Interviewer: The target is oligoribonuclease from Cutibacterium acnes: MLVWIDCEMTGLDLAHDGLIEVAALVTDGQLNVQGEGVDVIIKPEPQWLDHMNDFVRNMHTTSGLLAELDKGLTMAQAQDQVLDYIRTYVPQAGKAPLAGNTIGTDRSFLAKDMPKLESYVHYRNVDVSSIKELARRWYPRAFGHSPEKQGNHRALADIQESIEELMYWREVLMVPSPGPETTRCDEIAAKYQGFLTGAGRD

The starting minibinder is: MRFYRDLLEDLESAMDEAEDIYEDAEREGREPAVRMADYYYSRLQDILEKVKSGKYDPEEARRKYREQERVYEGLIRLLERGE

Predicted complex (target, then binder):
């Protein structure tokens, strides 16, 4: 199982910004969605709103999120609702990796504001943006044709777009499952054994 | 935040790639690629500064970034032709 999360914040400054929306969606290892997901809005600390820059404020105004903030949950209530959904499909703590785009940023904010949620998922990330970064460098044609994102969706819809992006990368960049035969895998592994360390002759 | 974060990361990553292409093309003496990579970097930098200063709203910033995709495609074609 993979736990997909998208966070909305007042900005990207971990010291002065905080979580205002958290959505989660669980998939299996083949990217089949489990249940309907969860999307919770959090009432911000006043100082987070004061720190928000004009670009971010415009974005949250346009998405409608800014108007919903005064009816947001407490951080603790929001965390518990997200965990209730995740536990339904991932009953053991520390088992499912955290997935998303640049998911390390989301994990940093979760570690600060929702430490119970952050510690419930495995410390390993599945970061779609890491694959995107390599696609830009190694596969510029495939990169240029990736699925268009709407960019005006809220956190749960953004998760669905991240999953769709990973489906695209899997099909366009990766060999079909189950991949090459053992002997071919062994040949490729031998090519790179000691390639940079110098443990063997090239 | 995904949109804002993705936009900033896309701009910064594209600038890093443009810089790498510039350096490789310069070492190989491929002047058309050098100039195109420099132009691409400069366009991305301008967009990044205007996003951070708030001069672009989210839709305008997305549109300006999409315009740079055509510049990038031109750069890739130069590299594929060995220019």
């Amino acid at each position: 199982m993979l736990v997909w999360i998208d966070c909305e914040m007042t900005g990207l400054d971990l010291a002065h910004d905080g979580l205002i929306e958290v959505a989660a969606l669980v998939t299996d290892g083949q990217l089949n969605v489990q249940g309907e997901g969860v999307d919770v809005i959090i009432k911000p600390e006043p100082q987070w709103l004061d720190h928000m820059n004009d670009f971010v404020r415009n974005m949250h105004t346009t998405s409608g999120l800014l108007a919903e903030l005064d009816k947001g949950l407490t951080m603790a209530q929001a965390q518990d609702q997200v965990l209730d959904y995740i536990r339904t499909y991932v009953p053991q703590a520390g088992k499912a990796p955290l997935a998303g785009n640049t998911i390390g940023t989301d994990r940093s904010f979760l570690a600060k504001d929702m430490p119970k949620l952050e510690s419930y998922v495995h410390y390993r990330n599945v970061d779609v943006s890491s694959i995107k970064e390599l696609a830009r460098r190694w596969y510029p044609r495939a990169f240029g044709h990736s699925p268009e994102k709407q960019g005006n969706h809220r956190a749960l819809a953004d998760i669905q777009e991240s999953i769709e992006e990973l489906m695209y990368w899997r099909e366009v960049l990766m060999v079909p499952s189950p991949g090459p035969e053992t002997t071919r895998c062994d040949e490729i592994a031998a090519k790179y054994q000691g390639f940079l360390t110098g443990a063997g002759r090239d | 935040m995904r949109f804002y974060r993705d936009l900033l990361e896309d701009l910064e990553s594209a600038m890093d790639e443009a810089e790498d292409i510039y350096e490789d093309a310069e070492r190989e003496g491929r002047e058309p690629a050098v100039r195109m990579a420099d132009y691409y970097y400069s366009r991305l930098q301008d967009i990044l500064e205007k996003v951070k200063s708030g001069k672009y709203d989210p839709e305008e910033a997305r549109r300006k970034y999409r315009e740079q995709e055509r510049v990038y495609e031109g750069l890739i074609r130069l590299l594929e032709r060995g220019e």

Designer: All structures and binding effects discussed here are computed, not measured.

Interviewer: What does R5K/R62Q do? Binder R5 forms salt bridges with target D6 and D106, while binder R62 has no lasting partner.

Designer: The pair is predicted to improve binding and becomes the template, the design that further mutations build on. K5 gives up target D6, keeps D106, and hydrogen-bonds to the backbone of T102 as well as N101. Q62 only grazes target K149. Lysine may fit this polar site better, but neither mutation is tested alone.

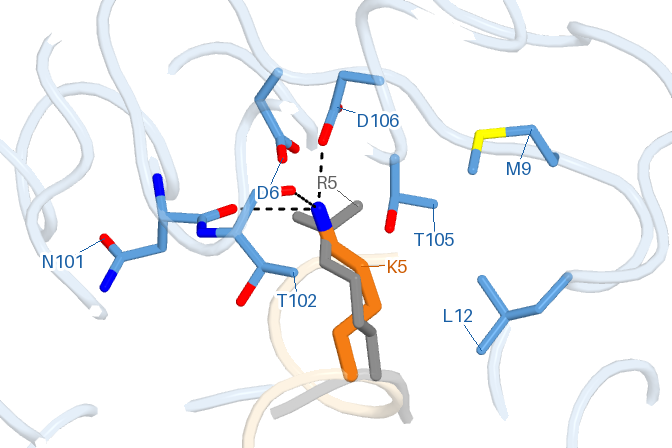
R5K is shown with the old side chain gray, the new one orange, and target residues, including D6, N101, T102 and D106, blue. Here and below, any dashes link polar atoms that lie close in one sampled model; the discussion ignores those that don't recur across predictions.

Interviewer: How about F3D/Y4F? Both binder rings rest on target F55 and M59, and Y4 also meets L12 and V56.

Designer: The predicted loss is large, so the template stays. F4 keeps the tyrosine's packing partners, but D3 leaves the hydrophobic patch and sits near target D158. Lost packing and repulsion between acids are the likely causes, though Y4F could contribute.

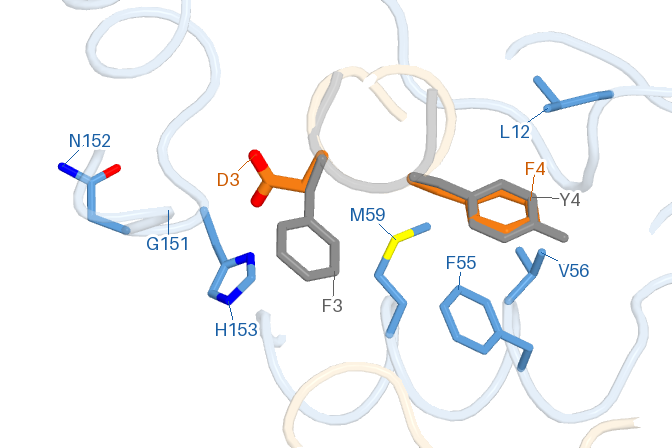
F3D/Y4F is shown with target L12, F55, V56, M59 and H153.

Interviewer: And E9T? Binder E9, in the first helix, lies against target T102 and hydrogen-bonds to it.

Designer: Predicted affinity is about the same, and E9 stays. The shorter threonine hardly reaches T102, which suggests that this hydrogen bond adds little.

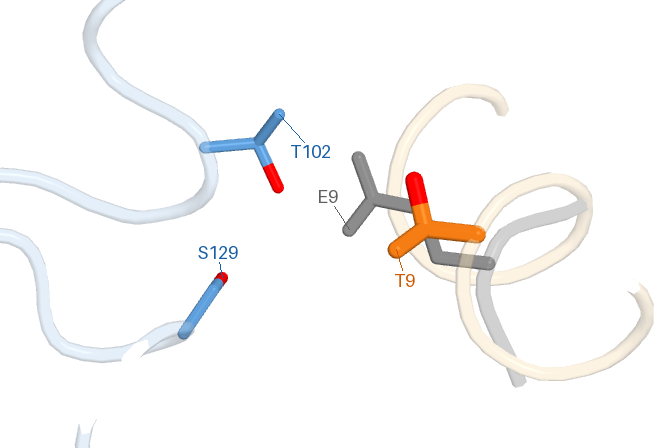
E9T is shown beside target T102 and S129.

Interviewer: What happens with M1V? The binder's first residue makes backbone hydrogen bonds to target C7 and E8, and nestles among E8, M9, G11, L12 and V56.

Designer: This mutant is expected to be a weaker binder and is set aside. Valine keeps the hydrogen bonds and reaches target M59, but loses packing against E8, G11 and V56. Long, flexible methionine probably fills the pocket better than a short, branched side chain.

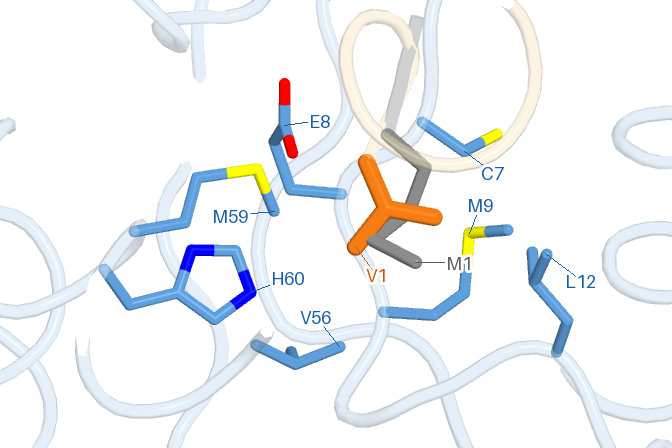
M1V is shown among target C7, E8, M9, L12, V56 and M59.

Interviewer: What of D10Q/Y65W/I76V? Binder D10 pairs with target K132. In the third helix, Y65 brushes target R136 and I76 leans on target P140.

Designer: Together they are predicted to impair binding, so none is kept. No new side chain holds a steady contact. Removing a charge and shortening a hydrophobic group could each be costly, but their effects cannot be separated from that of Y65W.

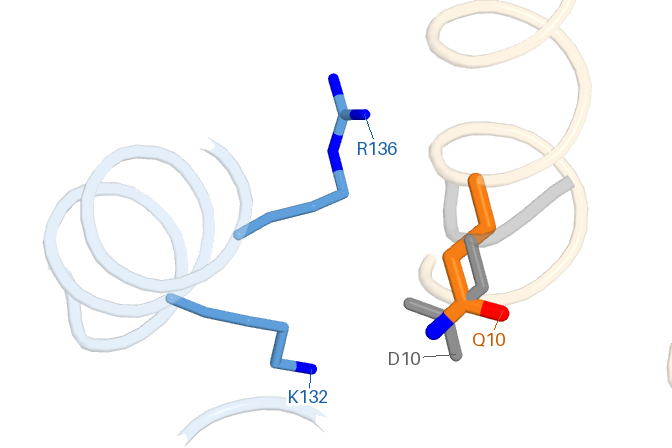
D10Q is shown with target K132 and R136.

Interviewer: Binder E17, in the first helix, has a salt bridge to target R136. How does E17L fare?

Designer: Predicted affinity is higher, and this becomes the template. L17 packs against the same arginine. An exposed salt bridge often yields little because water competes for both charges, so covering the arginine's hydrocarbon stretch may be worth more.

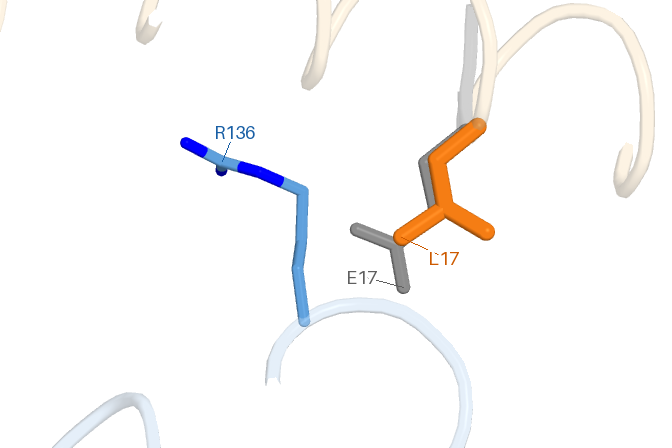
E17L is shown next to target R136.

Interviewer: What about M15K, in the same helix? Binder M15 has no regular contact with the target.

Designer: Predicted binding is essentially unchanged, so M15 remains. Lysine finds no partner either, as expected for a position outside the interface.

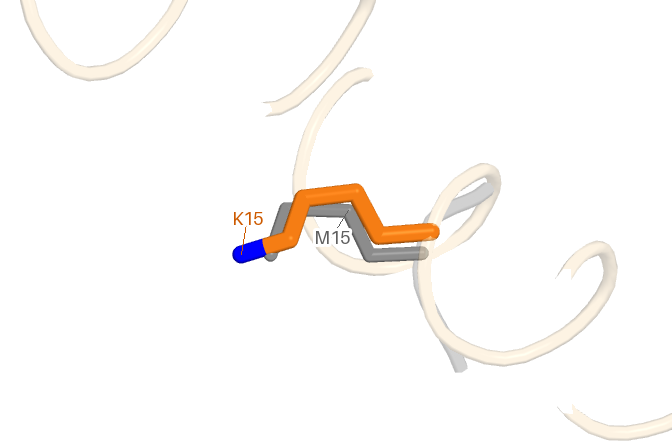
M15K is shown with no target residue near enough to draw.

Interviewer: And D6E/D57S? Binder D6 forms a salt bridge with target K149, and binder D57, in a loop, rests on target N58.

Designer: There is no clear predicted gain or loss, and the template stands. E6 keeps target K149 and adds N101 and K132, but lies near negatively charged E165. S57 only skims the target. Meanwhile, binder R2 trades bonds to target N101, S162 and E165 for bonds to D158, so the changes may cancel.

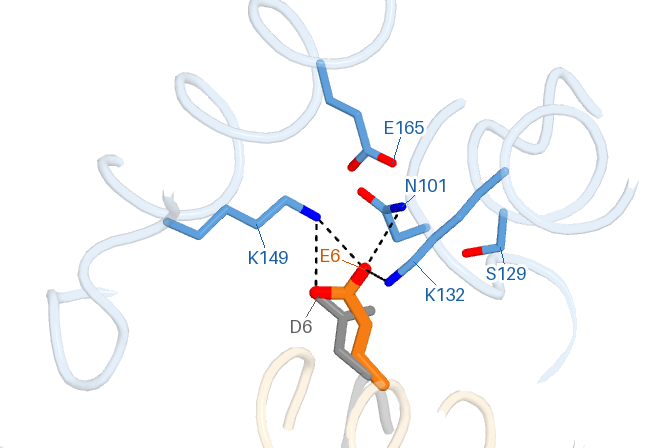
D6E is shown with target N101, K132, K149 and E165.

Interviewer: What does R2Y do? Binder R2 hydrogen-bonds to target N101 and S162 and makes salt bridges with E161 and E165.

Designer: It brings a predicted loss, so arginine stays. Tyrosine still lies against target N101, K149 and D158, and hydrogen-bonds to K149, but the salt bridges are gone. This acidic pocket seems to prefer a positive charge.

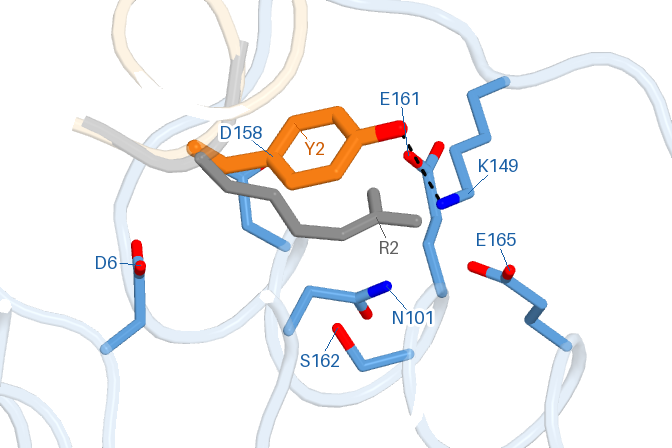
R2Y is shown among target N101, K149, D158, E161, S162 and E165.

Interviewer: How does A14G/P32K/E73M turn out, with a mutation in each helix? Binder A14 grazes target R136, while P32 and E73 have no stable contacts across the interface.

Designer: The mutant is expected to be a stronger binder and takes over as the template. G14 still just brushes R136, and K32 has no partner, but M73 settles on target G144. Binder S13, R66 and Y72 also gain contacts with target R137, K149 and F143, respectively. Methionine covering the exposed backbone at a glycine is a plausible benefit, although no mutation can take sole credit.

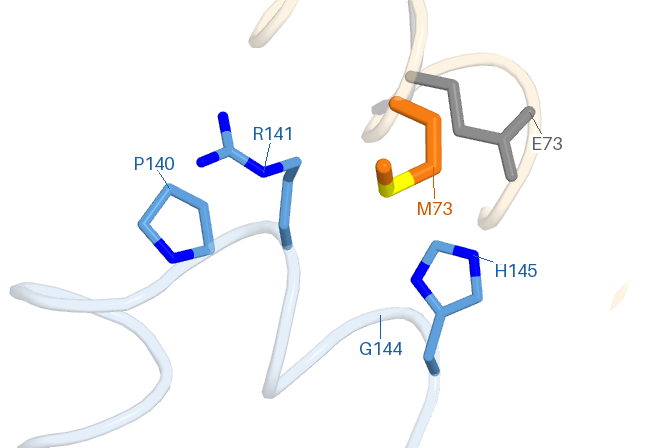
E73M is shown with target P140, R141, G144 and H145.

Interviewer: What follows from D6W? Binder D6 is still paired with target K149.

Designer: Predicted affinity is lower, and the mutation is dropped. Tryptophan makes only glancing contact with target K132 and K149, while binder M1, R2 and K5 all give up some contact. The bulky ring probably suits this charged site poorly and unsettles its neighbors.

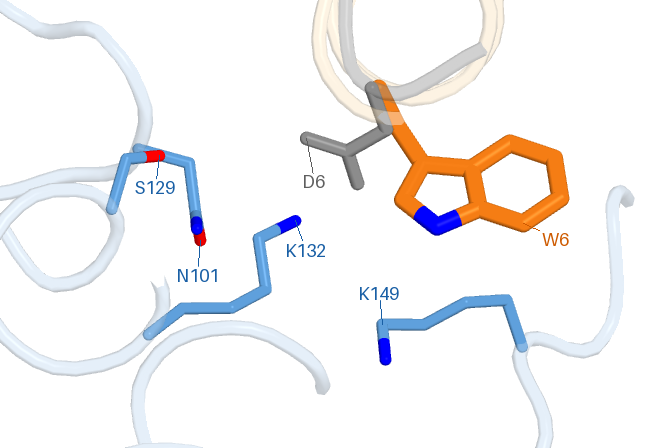
D6W is shown near target N101, S129, K132 and K149.

Interviewer: What does E9T do on this template, where binder E9 again touches and hydrogen-bonds to target T102?

Designer: Once more it is predicted to make little difference, and it is not adopted. T9 scarcely meets T102, reinforcing the inference that this contact is dispensable.

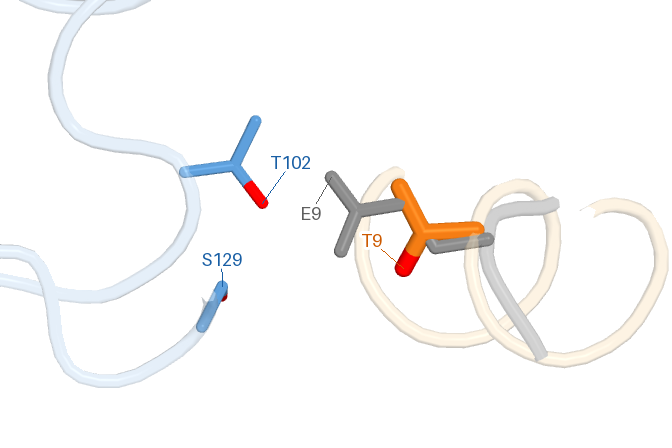
E9T is shown with target T102 and S129.

Interviewer: And Y72F? Binder Y72, in the third helix, sits against target P140 and F143.

Designer: That gives a predicted gain and joins the template. F72 has the same partners, so the contacts alone do not explain it. Perhaps a ring without a hydroxyl is easier to bury on this nonpolar patch.

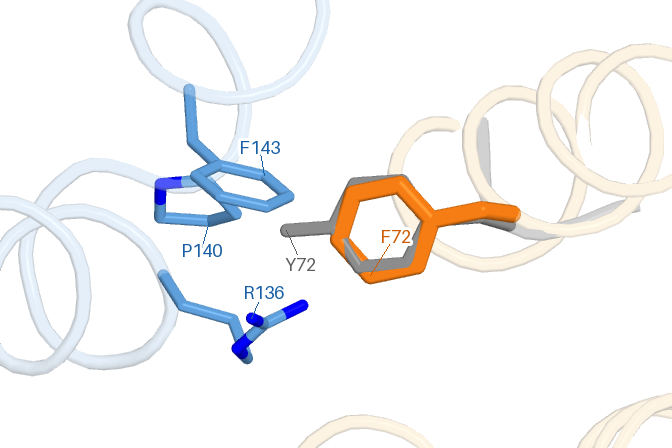
Y72F is shown with target R136, P140 and F143.

Interviewer: How about D6E/D57S/Q68A? Binder D6 now lies near target E165, D57 lightly touches target F55 and N58, and Q68, in the third helix, has no steady partner.

Designer: Predicted affinity stays roughly level, so the template is retained. E6 again reaches target N101, K132 and K149 while staying near E165. S57 remains marginal, and A68 gains nothing. Binder R2 makes the same trade toward target D158 as before, which may offset the new bonds.

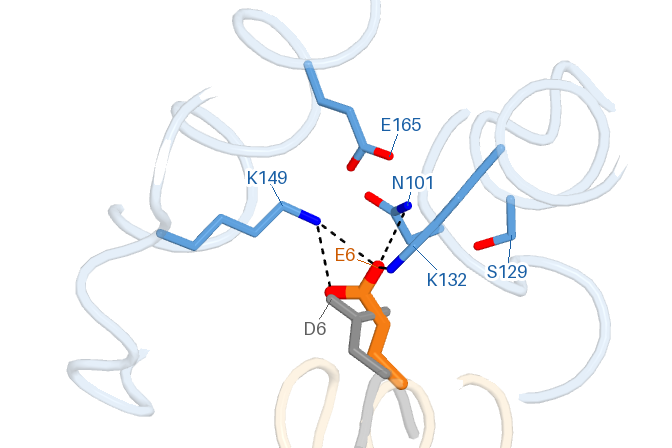
D6E is shown among target N101, S129, K132, K149 and E165.

Interviewer: Which design comes out best overall?

Designer: The one carrying R5K/A14G/E17L/P32K/R62Q/Y72F/E73M. Its predicted affinity is far higher than that of the starting design, and its interface is modelled with confidence.

Its sequence is: MRFYKDLLEDLESGMDLAEDIYEDAEREGREKAVRMADYYYSRLQDILEKVKSGKYDPEEAQRKYREQERVFMGLIRLLERGE

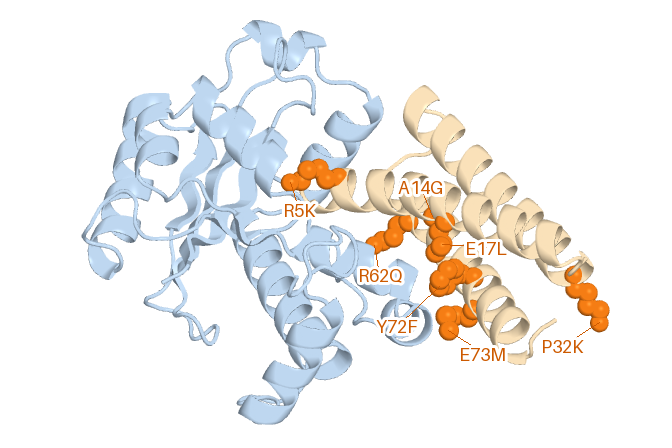
The whole final complex is shown with the target pale blue, the binder pale orange, and side chains that differ from the start as orange spheres.

Interviewer: So what does this target want from a binder?

Designer: The predictions favor a closely fitted N-terminus. That means methionine at binder position 1 for the pocket around target M9 and L12, and arginine at 2 for target E161 and E165. Aromatic rings at 3 and 4 cover target F55 and M59, with binder L7, V51, P58 and A61 also gathering around F55. A positive residue at 5, possibly best as lysine, meets target D106.

Farther along, they favor leucine at binder position 17 against target R136, and phenylalanine at 72 against target P140 and F143. An acid at 10, methionine at 73 and isoleucine at 76 also look useful, though that evidence comes from combined mutations. Positions 9 and 15 tolerate the substitutions tried.

They argue against valine at binder position 1, losing the charge at 2, a bulky ring at 6 and, probably, an acid at 3. Extra salt bridges need not raise predicted affinity, especially when a neighboring residue loses its own partners in the exchange.